# Designing a binder for a greasy, two-charge groove on an esterase

The target is an esterase from Sphingomonas baiyangensis, an enzyme class that hydrolyses ester bonds. The site on offer is mostly apolar: methionine, leucine, isoleucine and tryptophan side chains on helices, bordered by loops carrying phenylalanine, proline and histidine. Apolar surface rewards close-fitting greasy side chains, but an arginine and an aspartate sit among them, and exposed loop backbone needs polar partners. A binder has to satisfy all of this with one small surface.

Structures and outcomes alike are computed, with a model judging how good each interface looks; nothing here was measured, and whether any design really binds is unknown.

Target sequence: MRALMRGTGPLKAAIDRGYPTRPGRDDTAIMGSSMGGLISLAAFVRYPRIYGRAGCLSTHWPIFIPAGEGAPVPHAAAVTAMWTGWLRDTLGAPAGRRLWFDHGTATLDALYAPYQAAVDALLPTLGWMRGRDFESRVYPGAPHEENAWAARLTDPLAWLYR

Starting binder, a 91-residue minibinder: MSLLDEEVIDKAEYFREAVEYFLSVQDNPKAAEQFLRNAASILKEFLEENGFKVEEKEEPGQITLDVTIDRDGKEDSYTFVLSNKKFRKRR

Co-folded model of the target and the binder:
């Protein structure tokens, strides 16, 4: 799985990760985890004529990491509002696109629920129907690491290409 | 500068880099301006609460944070630039 911020055209070829690609937007996905989840979302929003599908795994909404175990995430409310404001202004209607979000609940993923809840609440106000246009899933016990993402990778792919 | 201060600067640069990308791909000027202002405010507050002095300079489409910290008489300084201009080069 690779999430890249590239220009048009080459990005479509760069994200063909063993799935048969088809001509046109509806069969082209961008996916990533952590910061790659944010990058995938940005590309999906910016290039709706290229990416009909995006998978954002363990999306690192906070950008900041707590100073130590148990410490609060810096500026969580303001960062959340920055993202929801940006999505409100830029995401647009689903228009046949599909969007997958997820996160676990252990290690760094333990921080993500309030951010993701705000995004999940926003999307229906923009015409995105959960289950049809977007999915948001929690994986209890899953940590913020590549093995956990690999273990569930078929879930976003199956949903995005259903 | 301490290892903890270096970690704060690294986190700030990571935040700035993420913001820089989102600004560079915007094609909605009002959304880009609002995102820029929100991001700059967050980054400034983050640096200030970690002991850095921050001087903000605002120009059309750009906010610059000039950042300093003094630890036992040793002063270090950094500059963070947040811009929504598409021609801006990667650092």
């Amino acid at each position: 799985m690779r999430a890249l911020m590239r220009g048009t055209g080459p990005l479509k070829a760069a994200i063909d990760r063993g799935y048969p690609t088809r001509p046109g937007r509806d069969d082209t996905a961008i996916m990533g985890s952590s910061m790659g989840g944010l990058i995938s979302l940005a590309a999906f929003v910016r290039y709706p004529r290229i990416y009909g599908r995006a998978g954002c795994l363990s999306t690192h909404w906070p950008i900041f990491i707590p100073a130590g175990e148990g410490a609060p995430v810096p500026h969580a409310a303001a960062v959340t509002a920055m993202w929801t404001g940006w999505l409100r202004d830029t995401l647009g209607a689903p228009a046949g696109r599909r969007l997958w979000f997820d996160h676990g609940t252990a290690t760094l993923d333990a921080l993500y629920a309030p951010y993701q809840a705000a995004v999940d609440a926003l999307l229906p106000t923009l015409g995105w129907m959960r289950g049809r246009d977007f999915e948001s899933r929690v994986y209890p016990g899953a940590p913020h690491e590549e093995n956990a993402w690999a273990a569930r990778l078929t879930d976003p792919l199956a949903w995005l290409y259903r | 500068m301490s290892l903890l201060d270096e970690e704060v600067i690294d986190k700030a640069e990571y935040f700035r880099e993420a913001v820089e990308y989102f600004l560079s791909v915007q094609d909605n000027p009002k959304a880009a301006e609002q995102f820029l202002r929100n991001a700059a405010s967050i980054l400034k507050e983050f640096l200030e609460e970690n002991g850095f002095k921050v001087e903000e300079k605002e120009e059309p489409g750009q906010i610059t944070l000039d950042v300093t910290i003094d630890r036992d008489g040793k002063e270090d300084s950094y500059t963070f630039v947040l811009s929504n201009k598409k021609f801006r080069k990667r650092r």

The starting binder uses two helices and the loop between them. On helix 1, Phe15 and Phe22 lie against the target's apolar residues, while Lys11 hydrogen-bonds to the backbone of target Ile65. In the loop, Asp27 forms a salt bridge with target Arg46. On helix 2, Phe35, Ile42 and Phe46 cover more apolar surface, and Glu49 hydrogen-bonds to target His75.

## 1. Asparagine in place of Ala31

This substitution puts asparagine in place of Ala31, near the start of helix 2. It is strongly disfavored by the calculation, so alanine stays. Ala31 rests against target Asp89. With asparagine, the model no longer commits to a binding arrangement, so no replacement contact can be read. A likely reason is size: asparagine is bulkier than alanine where the two chains meet closely.

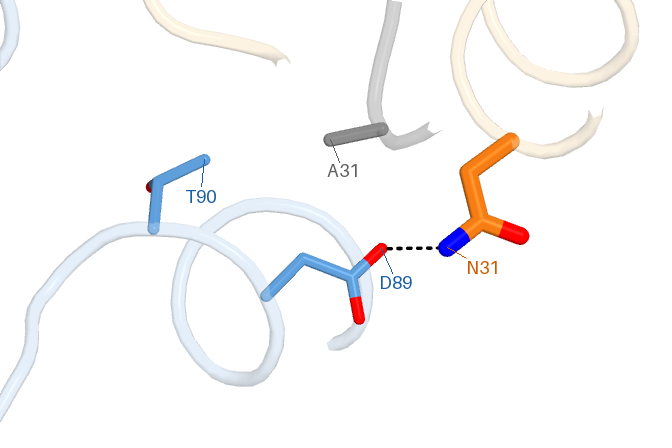
Close-up of asparagine in place of Ala31, old side chain gray and new one orange, with target residues Asp89 and Thr90 in blue. Dashes in these pictures mark polar contacts in a single prediction; the description keeps to bonds found in a majority of the models.

## 2. Leucine in place of Asn38

Here leucine replaces Asn38, in the middle of helix 2. Predicted affinity is much lower, and the best design so far is still the starting one. Asn38 touches target Met82, and the leucine version has no interface the model trusts. The contacts don't explain this: leucine beside methionine looks reasonable on paper.

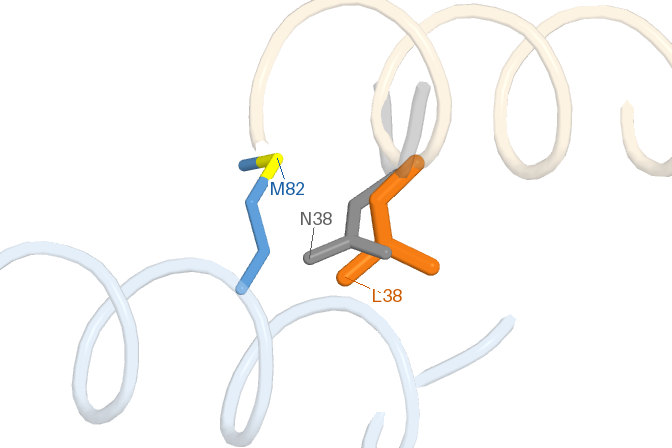
Close-up of leucine in place of Asn38, laid onto the earlier design's pose, with target residue Met82.

## 3. Lysine in place of Ala31, valine in place of Phe46

Two substitutions on helix 2 arrive together: lysine for Ala31 and valine for Phe46. The pair is expected to be a far weaker binder and is not kept. Ala31 sits against target Asp89, and Phe46 against target Phe64 and Pro74; neither new contact can be read with confidence. Valine offers less apolar surface than phenylalanine, which may contribute, but the two effects cannot be separated.

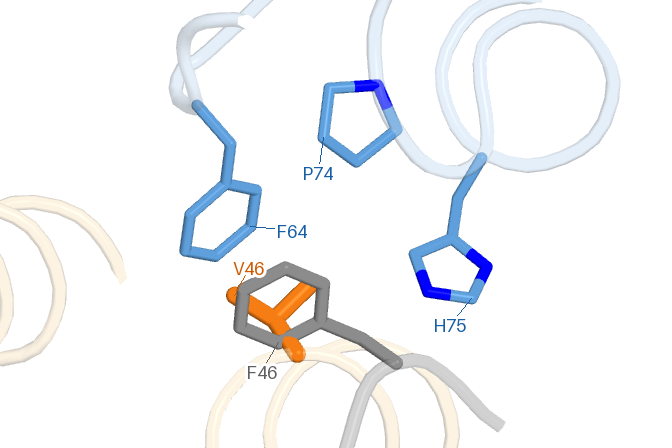
Close-up of valine in place of Phe46, with target residues Phe64, Pro74 and His75.

## 4. Tyrosine in place of Phe46

Tyrosine now replaces Phe46 on its own. The calculation disfavors it heavily, and phenylalanine remains. The whole binder shifts: Tyr46 leaves Phe64 and Pro74 and ends up against target Ile39, while Tyr14, Val25 and Glu49 lose contacts with Met35, Arg46 and His75. The added hydroxyl is polar, and it probably sits poorly in an apolar pocket.

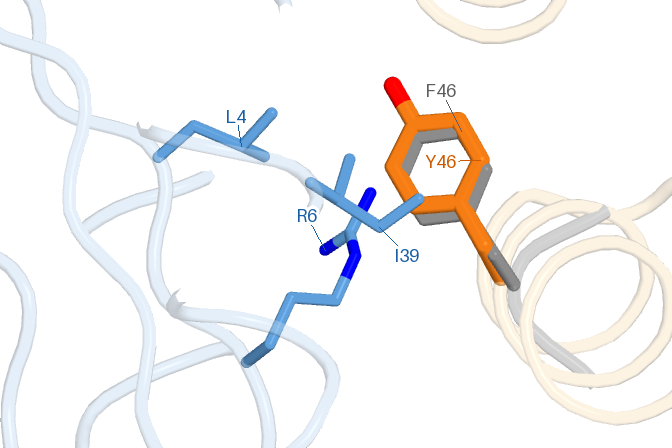
Close-up of tyrosine in place of Phe46, the old binder laid onto the new pose, with target residues Leu4, Arg6 and Ile39.

## 5. Histidine in place of Asp27, methionine in place of Ala31

This step changes the loop and the start of helix 2 at once: histidine for Asp27, methionine for Ala31. Predicted affinity drops sharply, and neither change is carried forward. Asp27 had its salt bridge with target Arg46 and Ala31 its contact with Asp89; the new side chains hold on to nothing steadily, and the binder moves. Losing the negative charge facing Arg46 is a plausible cause, though the larger residue at 31 could be equally to blame.

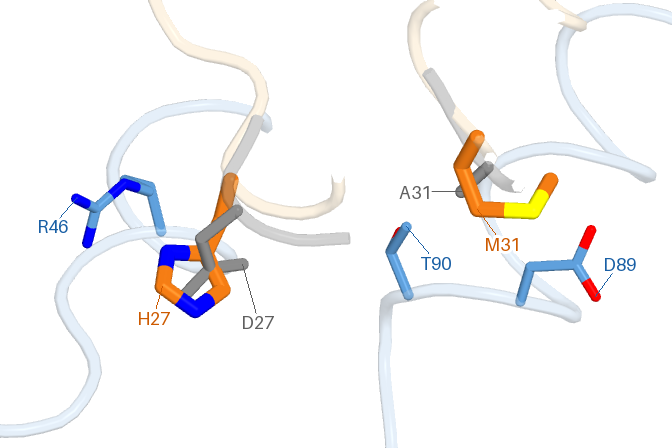
Close-up of methionine in place of Ala31 and histidine in place of Asp27, with target residues Arg46, Asp89 and Thr90.

## 6. Histidine in place of Asn28, leucine in place of Phe35

Histidine replaces Asn28 in the loop, and leucine replaces Phe35 on helix 2. The calculation sees essentially no difference, so the best design so far stands. Asn28 gives up its hydrogen bond to the backbone of target Asp89, and His28 lies against Thr90 instead. Phe35 spans Met82, Trp83 and Trp86, whereas Leu35 keeps only Met82. Leucine is still apolar, which may soften the loss, but the pair could also hide opposing effects.

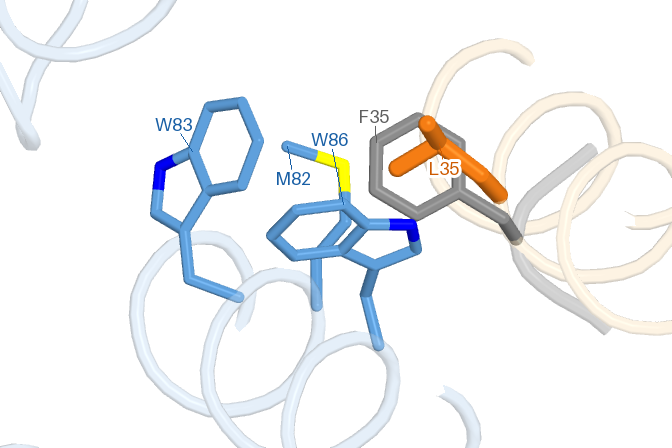
Close-up of leucine in place of Phe35, with target residues Met82, Trp83 and Trp86.

## 7. Valine in place of Phe46, alanine in place of Lys86

Valine returns at position 46, this time with alanine for Lys86, a loop residue. The double mutant is predicted to bind much more weakly and is dropped. Lys86 places a positive charge near target Arg46, so removing it should, if anything, ease repulsion. Phe46 again gives up its place against Phe64 and Pro74, and the model settles on no clear pose. The smaller side chain at 46 is the likelier culprit, though this pair does not prove it.

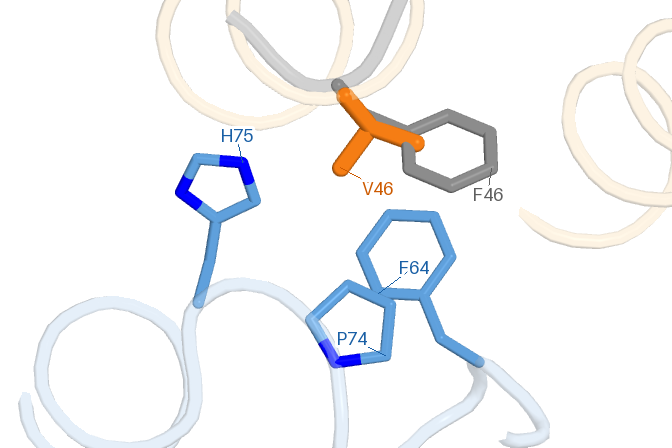
Close-up of valine in place of Phe46, laid onto the earlier design's pose, with target residues Phe64, Pro74 and His75.

## 8. Asparagine in place of Tyr14, isoleucine in place of Val25

Both substitutions fall on helix 1: asparagine for Tyr14 and isoleucine for Val25. Together they are expected to make a far weaker binder, and both are left behind. Tyr14 covers target Met35, while Asn14 finds no steady partner. Val25 loses its backbone hydrogen bond to Arg46 as Ile25 moves against Ala42, and Glu49 lets go of His75. Asparagine is small and polar, a poor substitute for an aromatic ring beside methionine, but the share of each change is unknown.

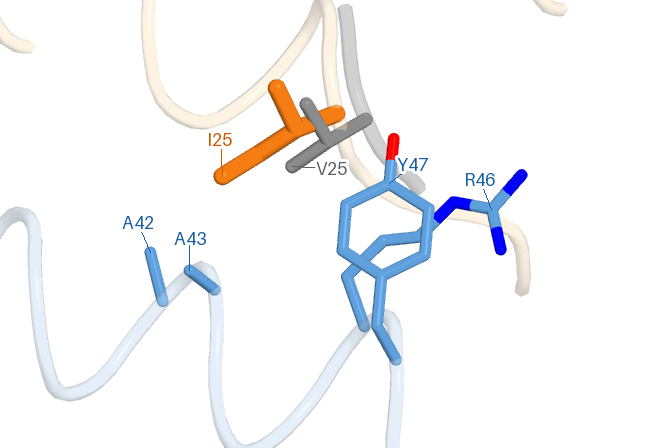
Close-up of isoleucine in place of Val25, with target residues Ala42, Ala43, Arg46 and Tyr47.

## 9. Asparagine in place of Asp27, alanine in place of Phe35

Asparagine takes the place of Asp27, and alanine that of Phe35. The calculation comes down hard against the pair, so both original residues stay. One change removes the charge that pairs with target Arg46; the other strips away the ring lying on Met82, Trp83 and Trp86. No dependable pose remains to show what replaces them. Either loss could matter, and this step cannot say which dominates.

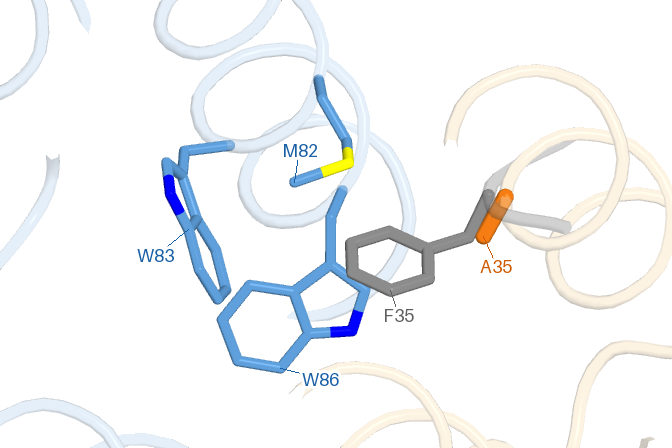
Close-up of alanine in place of Phe35, laid onto the earlier design's pose, with target residues Met82, Trp83 and Trp86.

## 10. Glutamine in place of Lys11

Glutamine replaces Lys11, near the start of helix 1. Predicted affinity is higher, and Gln11 is carried forward into a new best design so far. The hydrogen bond to the backbone of target Ile65 survives, and the side chain now also lies against Ile65 itself. A neutral side chain probably pays less than a charged one for sitting against an apolar residue.

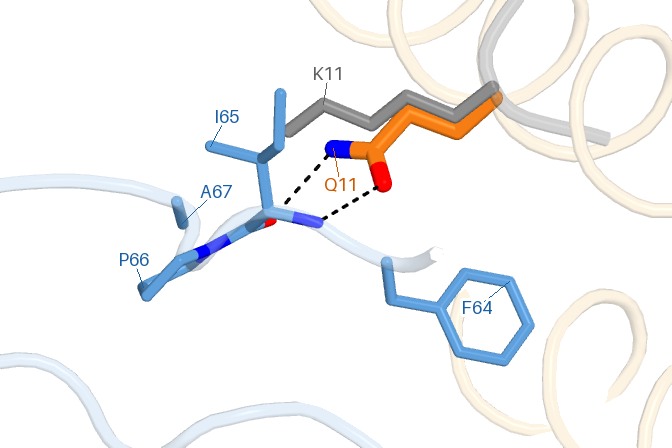
Close-up of glutamine in place of Lys11, with target residues Phe64, Ile65, Pro66 and Ala67.

## 11. Alanine in place of Asp10

Next to Gln11, alanine replaces Asp10. The computed result is level with the best design so far, which is retained. Neither side chain has a steady contact with the target, so a flat outcome is what one would expect.

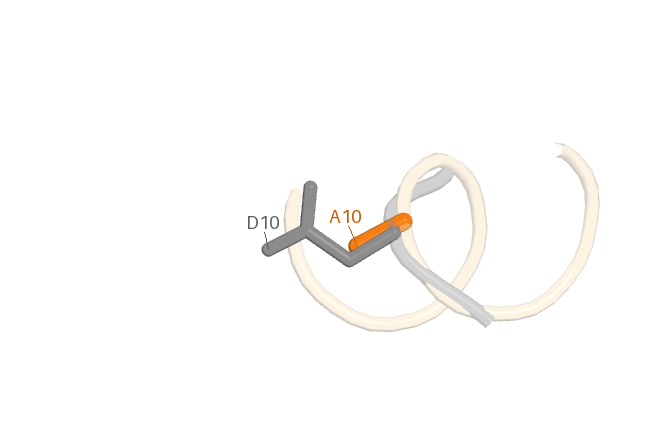
Close-up of alanine in place of Asp10, where no target residue is close enough to be drawn.

## 12. Lysine in place of Tyr14, asparagine in place of Gln26

Lysine replaces Tyr14 on helix 1, and asparagine replaces Gln26 in the loop. Predicted affinity hardly moves, and neither is adopted. Tyr14 lies on target Met35 and Ile63, but Lys14 only grazes Ile63. Gln26 hydrogen-bonds to Trp86 and rests on it; the shorter Asn26 makes only slight contact with Trp86 and Thr90. The contacts look poorer, yet the prediction does not register a penalty, and they don't explain why.

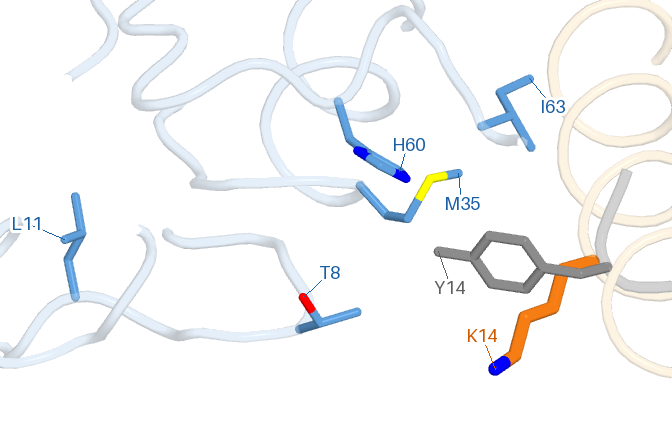
Close-up of lysine in place of Tyr14, with target residues Thr8, Leu11, Met35, His60 and Ile63.

## 13. Arginine in place of Tyr21, serine in place of Glu45

Arginine replaces Tyr21 on helix 1, and serine replaces Glu45 on helix 2. The pair is favored by the calculation, and both join Gln11 in the best design so far. Tyr21 lies on target Ile39, which Arg21 only brushes; residue 45 stays at the margin of His75 either way. Elsewhere, Ala18 gains Met35 and Val25 gains Ala42, while Phe15 loses Met82 and Phe22 loses Leu38. A slight resettling of the binder may account for the gain, but neither substitution can claim it alone.

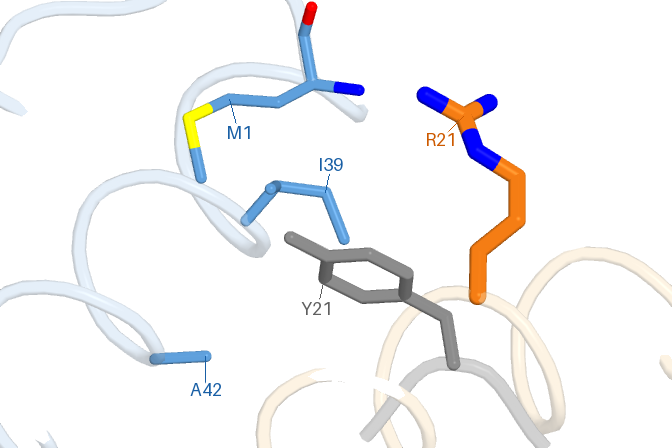
Close-up of arginine in place of Tyr21, with target residues Met1, Ile39 and Ala42.

## 14. Threonine in place of Val81, phenylalanine in place of Leu82

Two neighbors on a strand change together: threonine for Val81 and phenylalanine for Leu82. The model expects binding to be about as strong as before, and the originals stay. None of these side chains, old or new, has a steady target contact, which fits the neutral result.

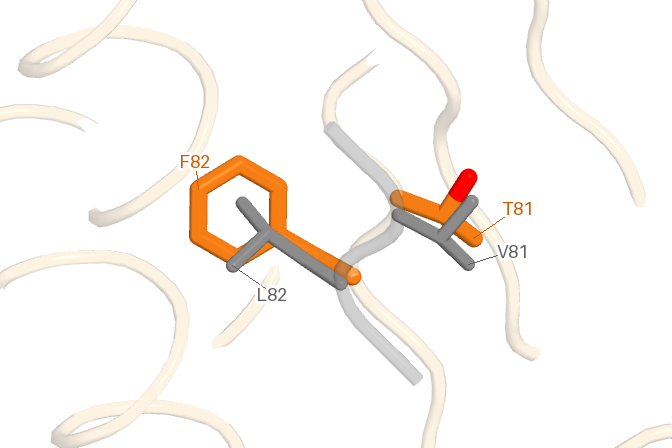
Close-up of threonine in place of Val81 and phenylalanine in place of Leu82, where no target residue is close enough to be drawn.

## 15. Arginine in place of Gln34

Arginine replaces Gln34 on helix 2. Despite a new contact, predicted affinity is practically unchanged, and glutamine remains. Gln34 has no steady partner, whereas Arg34 forms a salt bridge with target Asp89. Perhaps the attraction is offset by the cost of pulling both charges away from water.

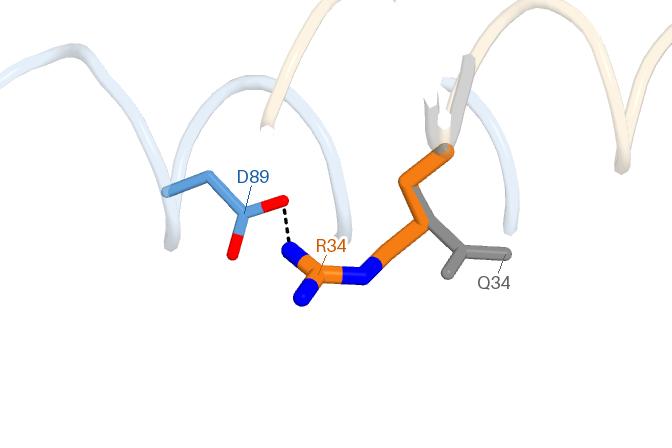
Close-up of arginine in place of Gln34, with target residue Asp89.

## 16. Threonine in place of Ala18

Threonine replaces Ala18 on helix 1. The calculation rates it on a par with the best design so far, so alanine is kept. Ala18 rests on target Met35; Thr18 keeps that contact and adds Ile63. The extra reach is tolerated, perhaps because threonine is only modestly larger, but it brings no predicted benefit.

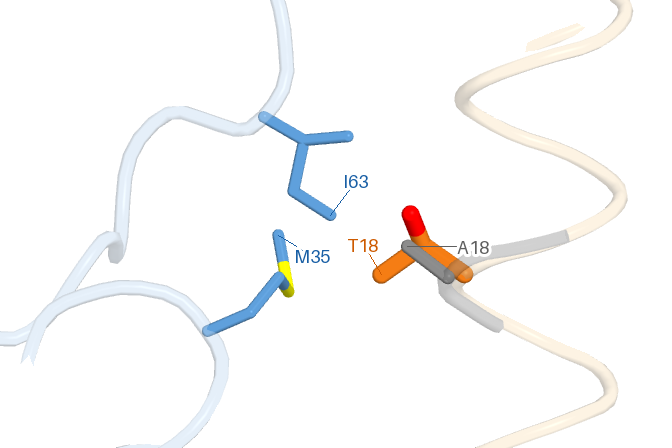
Close-up of threonine in place of Ala18, with target residues Met35 and Ile63.

## 17. Arginine in place of Val25

Arginine replaces Val25, at the end of helix 1. Predicted affinity stays where it was, and valine is retained. The side chain moves from target Ala42 to Ile39, while the backbone hydrogen bond to Arg46 persists. Keeping that bond may be why a charged residue is tolerated so close to another positive charge.

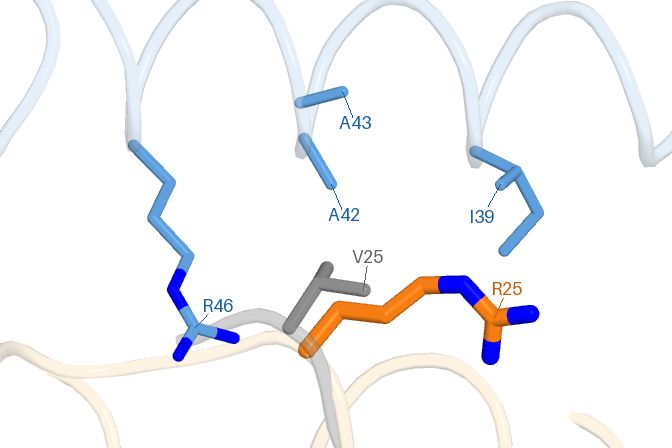
Close-up of arginine in place of Val25, with target residues Ile39, Ala42, Ala43 and Arg46.

## The best design overall

The best design carries Gln11, Arg21 and Ser45, and it is predicted to be a far stronger binder than the starting one.

Final binder sequence: MSLLDEEVIDQAEYFREAVERFLSVQDNPKAAEQFLRNAASILKSFLEENGFKVEEKEEPGQITLDVTIDRDGKEDSYTFVLSNKKFRKRR

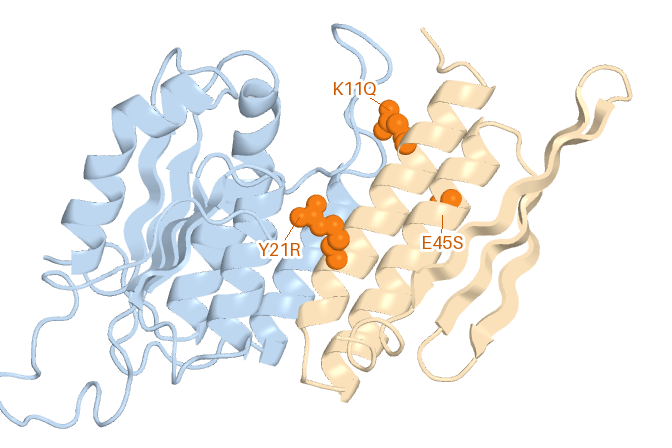
The whole final complex, target pale blue and binder pale orange, with the side chains that differ from the start as orange spheres.

## What this target wants from a binder

The predictions favor an apolar core read mainly from helix 2. Position 46 wants phenylalanine against target Phe64 and Pro74: tyrosine alone is heavily disfavored, and valine fares badly in both pairs that include it. Position 35 wants apolar bulk against Met82, Trp83 and Trp86; leucine passes in one pair, while alanine appears in a pair that fails. Phe15, Phe22 and Ile42 also cover apolar surface, but they were never varied, so their importance is inferred from contacts alone.

Position 31 is best kept small. Asparagine alone is strongly disfavored, and lysine and methionine both sit in pairs that do badly. Asn38 is also best left alone, at least as far as leucine goes, for reasons the contacts don't reveal.

Polar groups help at the edges. Position 11 favors a neutral side chain that can hydrogen-bond to the backbone of Ile65 and lie against it. Asp27 near Arg46 is worth keeping, since both pairs that remove its charge lose heavily, though neither isolates it. Glu49, bonded to His75, is untested.

Positions 14 and 25 are more forgiving: lysine at 14 and arginine at 25 are tolerated, although asparagine at 14 with isoleucine at 25 is not. Changes away from the interface do little, and an added contact, even a salt bridge to Asp89, need not raise predicted affinity. The safest course is to protect the aromatic core and avoid bulk at position 31, then adjust charge and polarity around the rim.